The target is a lipocalin-like domain-containing protein from Chitinophagaceae: MKRILLSLVIIIAFASCDTLQNASNSTGSVFTLNGQWKLNSNLPENTIVGTIVTVTPFVAEGKITLLANNSQCYRENDVKWKDIVTDKAGGFNLNNLLMTCTGGVMNYVPATIKVVNNDEIRLVGKNVAGAENTQVWMRVK

The starting binder is a nanobody, numbered sequentially along its chain: QVQLQESGGGLVQAGGSLRLSCAVSGIPASTYNAYWYRQAPGKQRELVAIIKRDGSTDYADSAKGRFTISRDNTKNTVYLQMDNLKPEDTAVYYCNAAHRLVLYWGQGTQVTVSS

Computed backbone of the complex, before any changes:
Amino acid sequence: MKRILLSLVIIIAFASCDTLQNASNSTGSVFTLNGQWKLNSNLPENTIVGTIVTVTPFVAEGKITLLANNSQCYRENDVKWKDIVTDKAGGFNLNNLLMTCTGGVMNYVPATIKVVNNDEIRLVGKNVAGAENTQVWMRVK
Amino acid sequence: QVQLQESGGGLVQAGGSLRLSCAVSGIPASTYNAYWYRQAPGKQRELVAIIKRDGSTDYADSAKGRFTISRDNTKNTVYLQMDNLKPEDTAVYYCNAAHRLVLYWGQGTQVTVSS
Repeated sequence: MKRILLSLVIIIAFASCDTLQNASNSTGSVFTLNGQWKLNSNLPENTIVGTIVTVTPFVAEGKITLLANNSQCYRENDVKWKDIVTDKAGGFNLNNLLMTCTGGVMNYVPATIKVVNNDEIRLVGKNVAGAENTQVWMRVK
Repeated sequence: QVQLQESGGGLVQAGGSLRLSCAVSGIPASTYNAYWYRQAPGKQRELVAIIKRDGSTDYADSAKGRFTISRDNTKNTVYLQMDNLKPEDTAVYYCNAAHRLVLYWGQGTQVTVSS
């Protein structure tokens, strides 16, 4: 594992500890959404916890590459996250797939990914019931 | 390797001007969206200005009419011209570049506006 050093910028002294101000950018100079992400928390029911979404560099999409705890009829290789773009708050906007088993309907709804640190992101958006929901996704190493 | 280096910060009197620079290396000019953010002590980081790959710009309400983001593709450098500075503009200013779902941050440059 290679850490990007900030040795290239000497203009500013080290900032004091800033736990709250690091909510979206806590780990330093580089973050990548590319790679594999495992759903760690999806309260209240924790549906699909353990599912892995893989994001690849040239397609602004995340595909389901491993399913777990799936009672909502998701399928492997479903595009879980599509139209991924950076947002104004240092994270990402996207369309998130919400599945129901009735007729195999695929429903993409707007969502935001907030970056907590290099290994944790939070997806914020409405669930199938229309309520705001926050999912915690952890990077797979 | 990708590097972002901010410069141009400093101490300035209210009503004055500063120009911030962000020298970018390791990614080609015009292939990334660029951003300026700022963070005052005890406050959350906030967006100041955006310049997209296609040259289009957008600004936070607090910056409109006073700040101008621009880029020079021959130098691979992004600028923030700040005019009519106010004490509330005092913050560390951060350059950010977004390329292929990767976010690169500089270390920041301090801007202090005295009344």

All structures and binding effects here are computed, and only experiments could confirm them.

Might the Y104→G variant be expected to bind the target more poorly? Yes, far poorer binding is expected than for the starting design, our first reference. Y104, in the binder's CDR3 loop, rests against V30 on a target strand. With glycine there, the binder has no dependable placement on the target. Glycine removes the ring and loosens the backbone, and either could plausibly unsettle this stretch of CDR3.

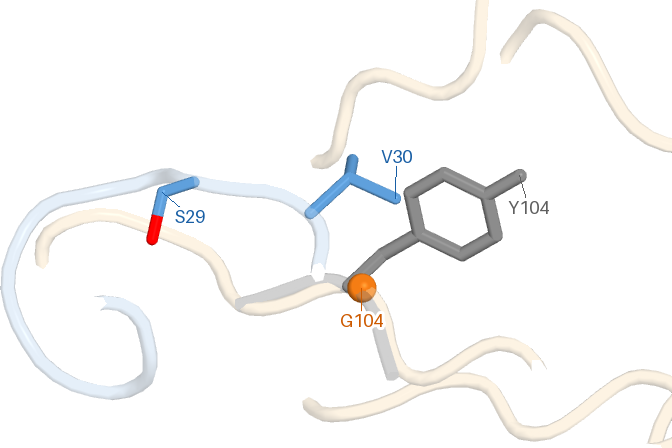
Y104→G is shown near target S29 and V30, with the old side chain in gray, the new in orange and target residues in blue. In every panel, a dashed line is a polar contact in that particular model; the description keeps to bonds found in a majority of the models.

Is it true that V102→L would leave binding to the target unaffected? No, predicted binding would drop steeply. The binder's V102 lies against target T32, and its CDR3 neighbors L101 and L103 make backbone hydrogen bonds to target L33 and F31, like paired strands. With leucine, the model cannot settle on a bound arrangement. Valine branches at its beta carbon, which favors a strand, while leucine branches farther out and reaches farther, so shape may be the problem.

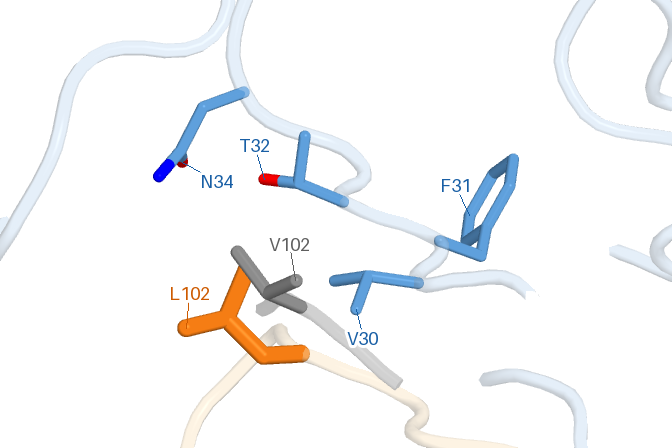
V102→L is shown with target V30, F31, T32 and N34.

What happens to affinity for the target when Y35→Q is introduced into the binder? Predicted affinity holds steady, and the reference stays. Y35 in CDR1 hydrogen bonds to target T86, whereas glutamine makes no lasting contact. Meanwhile, the binder's framework Y37 gains packing against target G90. Either the bond to T86 contributes little, or the new contact makes up for it.

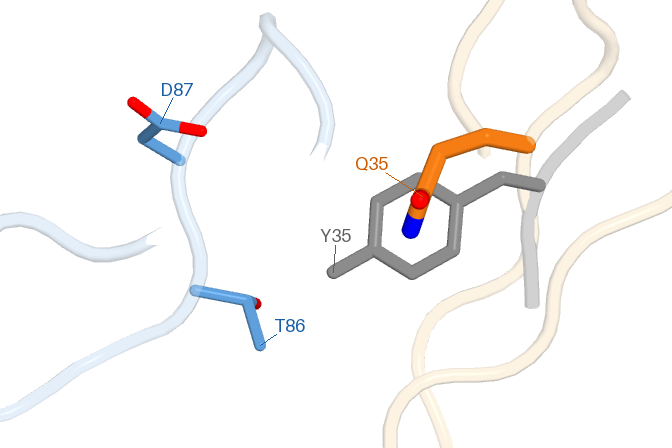
Y35→Q is shown beside target T86 and D87.

Would you tell me whether the D58→E variant is a gain or a loss for binding? Seemingly a gain, by the prediction, and it becomes the reference. In CDR2, D58 forms a salt bridge with K88 on a target loop. E58 keeps that bridge, and the binder shifts its position. Glutamate carries the same charge one carbon farther out, which may let it reach the lysine while the rest of the interface settles more comfortably.

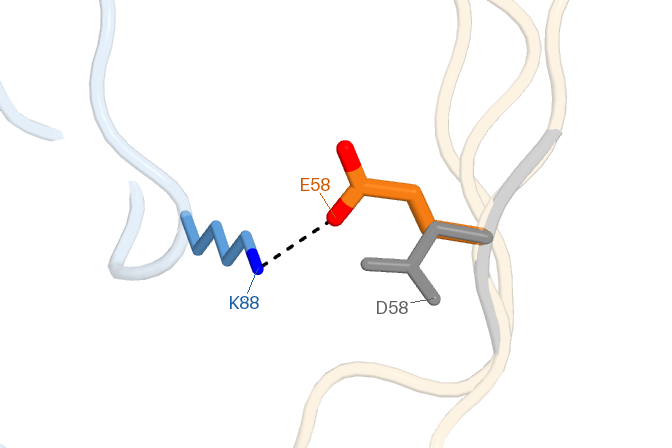
D58→E is shown with target K88, the old binder laid onto the new pose.

Could you say whether after V102→T the binder attaches to the target better than before? Yes, it is predicted to attach better, so T102 joins E58 in the reference. Threonine has nearly the shape of valine, with a hydroxyl replacing one methyl group. It keeps the packing against target T32 and adds a hydrogen bond to that residue. The likely benefit is a polar partner for a polar neighbor, with no extra bulk.

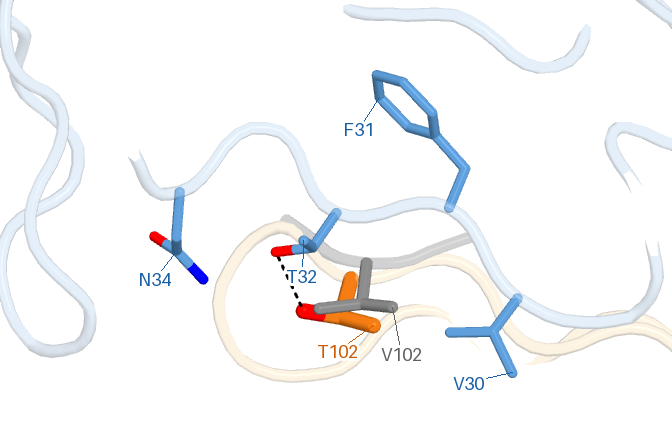
V102→T is shown with target V30, F31, T32 and N34.

Might the T102→L variant be expected to bind more poorly? Yes, much poorer binding is expected. The reference both touches and hydrogen bonds to target T32 through this residue, while the variant yields no reliable complex. Losing the hydroxyl is unlikely to be the whole explanation, since valine manages without one. Leucine fares badly with either acid at binder position 58, which again points to its size or branching.

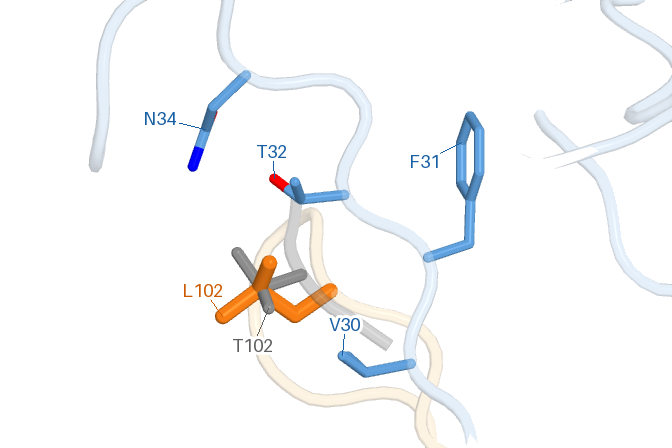
T102→L is shown with target V30, F31, T32 and N34.

Is it true that H99→F would leave binding unaffected? Yes, the prediction is essentially unchanged, and the reference keeps its histidine. Although position 99 belongs to the binder's CDR3, neither ring stays in contact with the target. A more hydrophobic side chain presumably gains nothing when there is no target surface for it to cover.

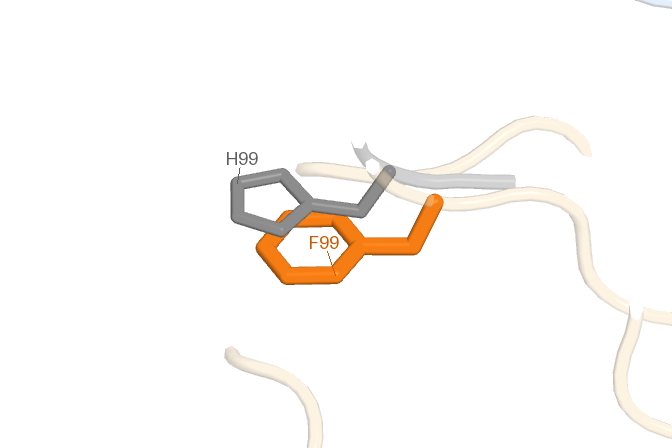
H99→F is shown with no target residue close enough to be drawn.

What happens to affinity when R100→Q, L101→D and Y104→L are introduced together? Predicted affinity falls sharply. In the reference's CDR3, R100 lies against target F58 and makes a backbone hydrogen bond to N34. L101 nestles against target I84 and F92, and Y104 covers V30. The variant's placement is too uncertain to describe new contacts. Putting aspartate's charge against a hydrophobic patch looks costly, but the arginine and tyrosine go too, so no single mutation can be blamed.

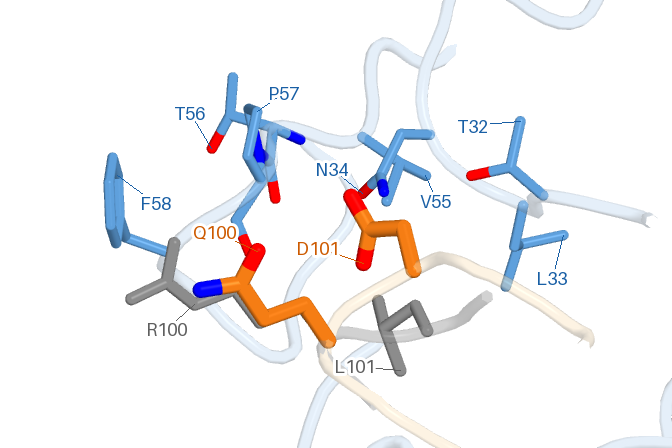
L101→D and R100→Q are laid onto the earlier design's pose, with target residues including L33, N34 and F58.

In your view, is the variant with K52→Y, T102→E and L103→Q a gain or a loss? Seemingly a large loss, as computed. The binder's K52, in CDR2, has no regular partner on the target, but T102 bonds to T32, and L103 lies against F92 while pairing its backbone with F31. No trustworthy complex emerges for the variant. A long charged residue at 102 and a polar amide facing a phenylalanine are both plausible causes, and this combination cannot separate them.

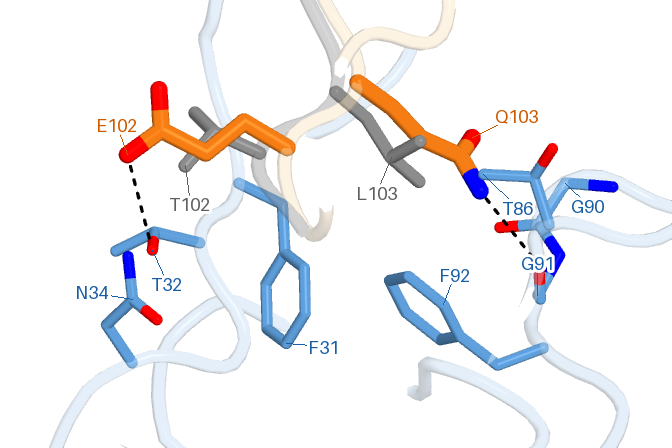
L103→Q and T102→E are shown with target residues including F31, T32 and F92.

Does the binder attach better than before after T102→Q? No, it is predicted to attach far less well. Threonine's close fit and hydrogen bond with target T32 give way to an unresolved binding position. Glutamine can form hydrogen bonds too, so polarity alone appears insufficient. Like leucine, it is longer than threonine and lacks the beta branch.

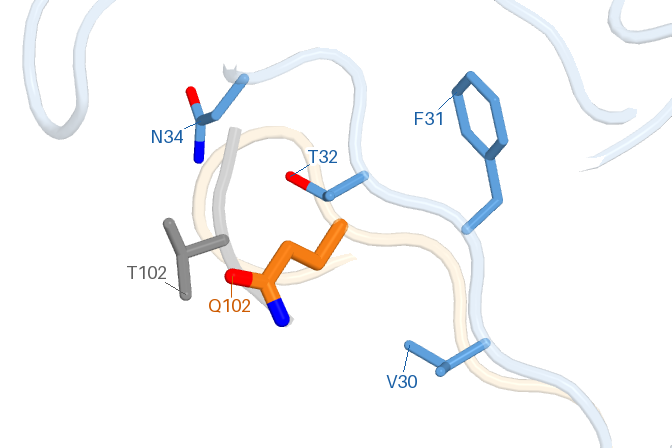
T102→Q is shown with target V30, F31, T32 and N34.

Might the variant carrying L101→Q, T102→V and L103→Q be expected to bind more poorly? Yes, far poorer binding is expected, and no convincing bound arrangement is found. The reference sets its two leucines against target I84 and F92, with T102 between them bonding to T32. Returning to valine gives up that bond, but earlier designs dock with valine in place. Suspicion therefore falls on the two glutamines, whose amides suit a hydrophobic patch poorly, though neither is tested alone.

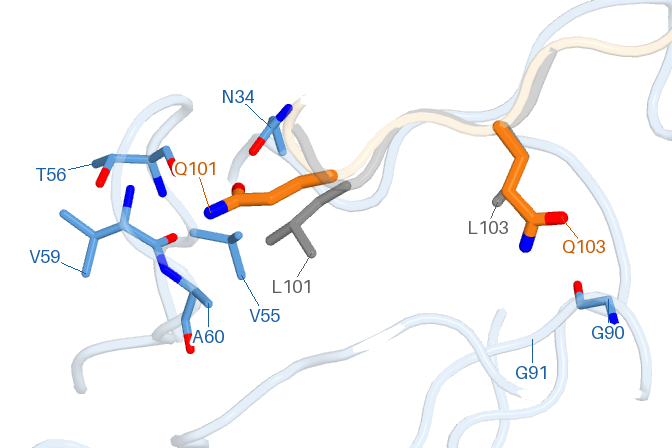
L101→Q and L103→Q are laid onto the earlier design's pose, with target residues including N34, V55 and G90.

Is it true that Y35→F, I50→M and L101→I together would leave binding unaffected? No, predicted binding would drop, although the binder still docks. Without the hydroxyl, F35 loses the hydrogen bond to target T86 and only grazes D87 and K88. M50 in CDR2 leans against target K88 as isoleucine does. I101 keeps the backbone bond to target L33 and touches L33, N34 and I84, but no longer F92. The binder's R100 also loses its backbone bond to N34.

Because Y35→Q gives up the T86 bond at no evident cost, the rearrangement around position 101 is a tempting explanation. The three mutations come together, however, so that remains an inference.

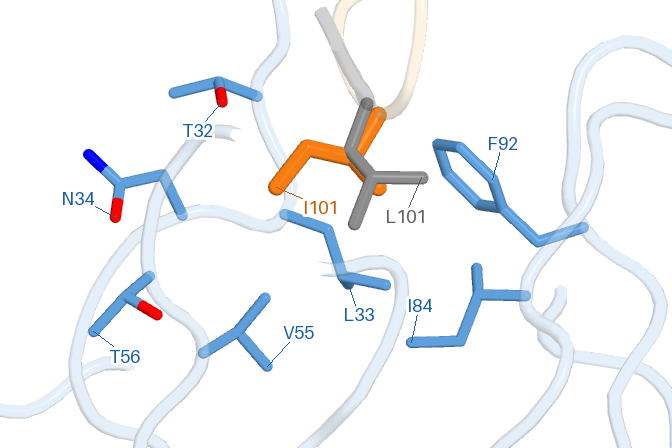
L101→I is shown with target residues including L33, N34, I84 and F92.

What happens to affinity when the binder receives Y35→L, L101→I and L103→A? Predicted affinity falls a long way, and the model no longer places the binder with any certainty. In the reference, Y35 bonds to target T86 and both leucines touch F92. Isoleucine at 101 misses F92 in the previous variant, and alanine at 103 offers only a methyl group. The phenylalanine may thus lose both partners, although the mutation at 35 could also contribute.

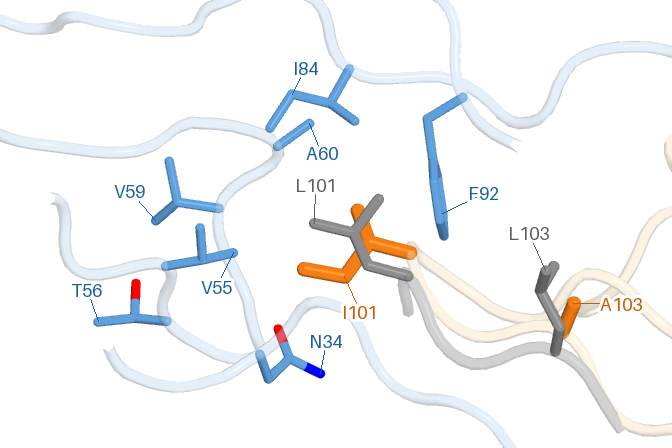
L101→I and L103→A are laid onto the earlier design's pose, with target residues including I84 and F92.

Would you call the variant with N33→D, R53→S and T57→I a gain or a loss? Seemingly a gain in predicted binding, and all three mutations enter the reference. The binder's position 33, in CDR1, only brushes target T86 as either asparagine or aspartate. Positions 53 and 57, in CDR2, hold no persistent contact before or after. The binder shifts, and its Y37 loses a hydrogen bond to the backbone of target G90. These contacts do not explain the gain. A more negative charge or subtly reshaped loops might matter, but no one mutation can take the credit.

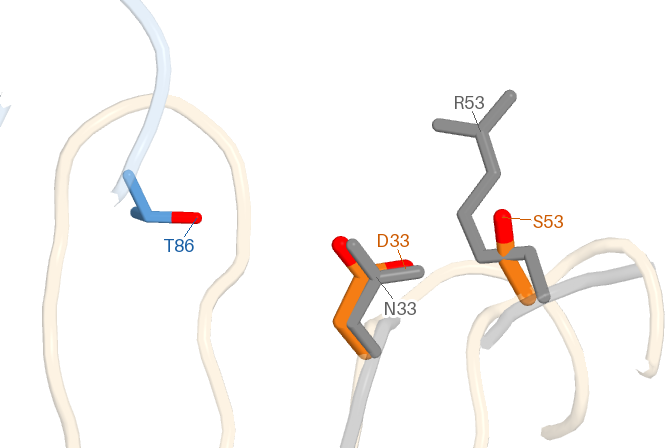
N33→D and R53→S are shown with target T86, the old binder laid onto the new pose.

Could you say whether the binder attaches better after T102→E? No, it is predicted to attach much less well. Glutamate still hydrogen bonds to target T32 and lies against it, as threonine does, but the binder moves. The contacts alone do not account for the loss. Taken with leucine and glutamine, the result suggests that longer side chains disturb the fit along this strand even when they reach the same partner.

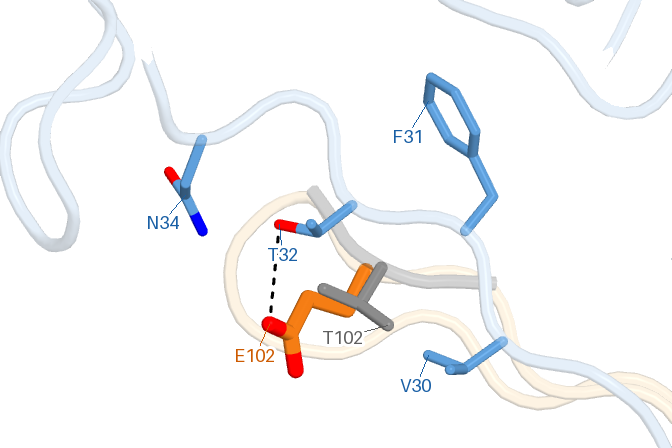
T102→E is shown with target V30, F31, T32 and N34, the old binder laid onto the new pose.

The best design overall carries N33→D, R53→S, T57→I, D58→E and V102→T. It is predicted to bind far better than the starting nanobody, with a confidently modelled interface. Its sequence is: QVQLQESGGGLVQAGGSLRLSCAVSGIPASTYDAYWYRQAPGKQRELVAIIKSDGSIEYADSAKGRFTISRDNTKNTVYLQMDNLKPEDTAVYYCNAAHRLTLYWGQGTQVTVSS

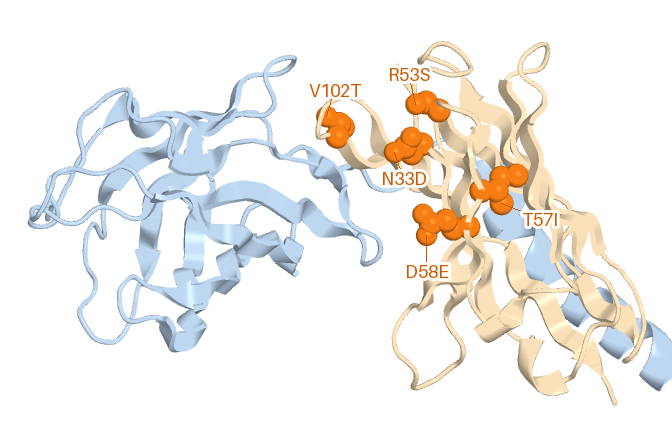
The final complex shows the target in pale blue, the binder in pale orange and the side chains that differ from the start as orange spheres.

What, then, does this target want from a binder? The predictions favor an extended CDR3 running alongside target residues 29 to 34, held by backbone hydrogen bonds from the binder's R100, L101, L103 and W105. They favor a small, beta-branched residue at 102, with threonine best of those tried against target T32, and tyrosine over glycine at 104 against V30. Leucines at 101 and 103 cover the hydrophobic patch around target I84 and F92, though the evidence for them comes only from combined mutations.

The other center of the modelled interface is target K88. The binder's L47 and I50 lie against it, Y37 bonds to its backbone, and an acid at 58 meets its charge, with glutamate favored over aspartate. D33, S53 and I57 are favored as a set, while position 35 tolerates glutamine and position 99 phenylalanine. The predictions argue against longer side chains at 102, glycine at 104, and combinations that put polar, charged or very small residues in place of the two CDR3 leucines.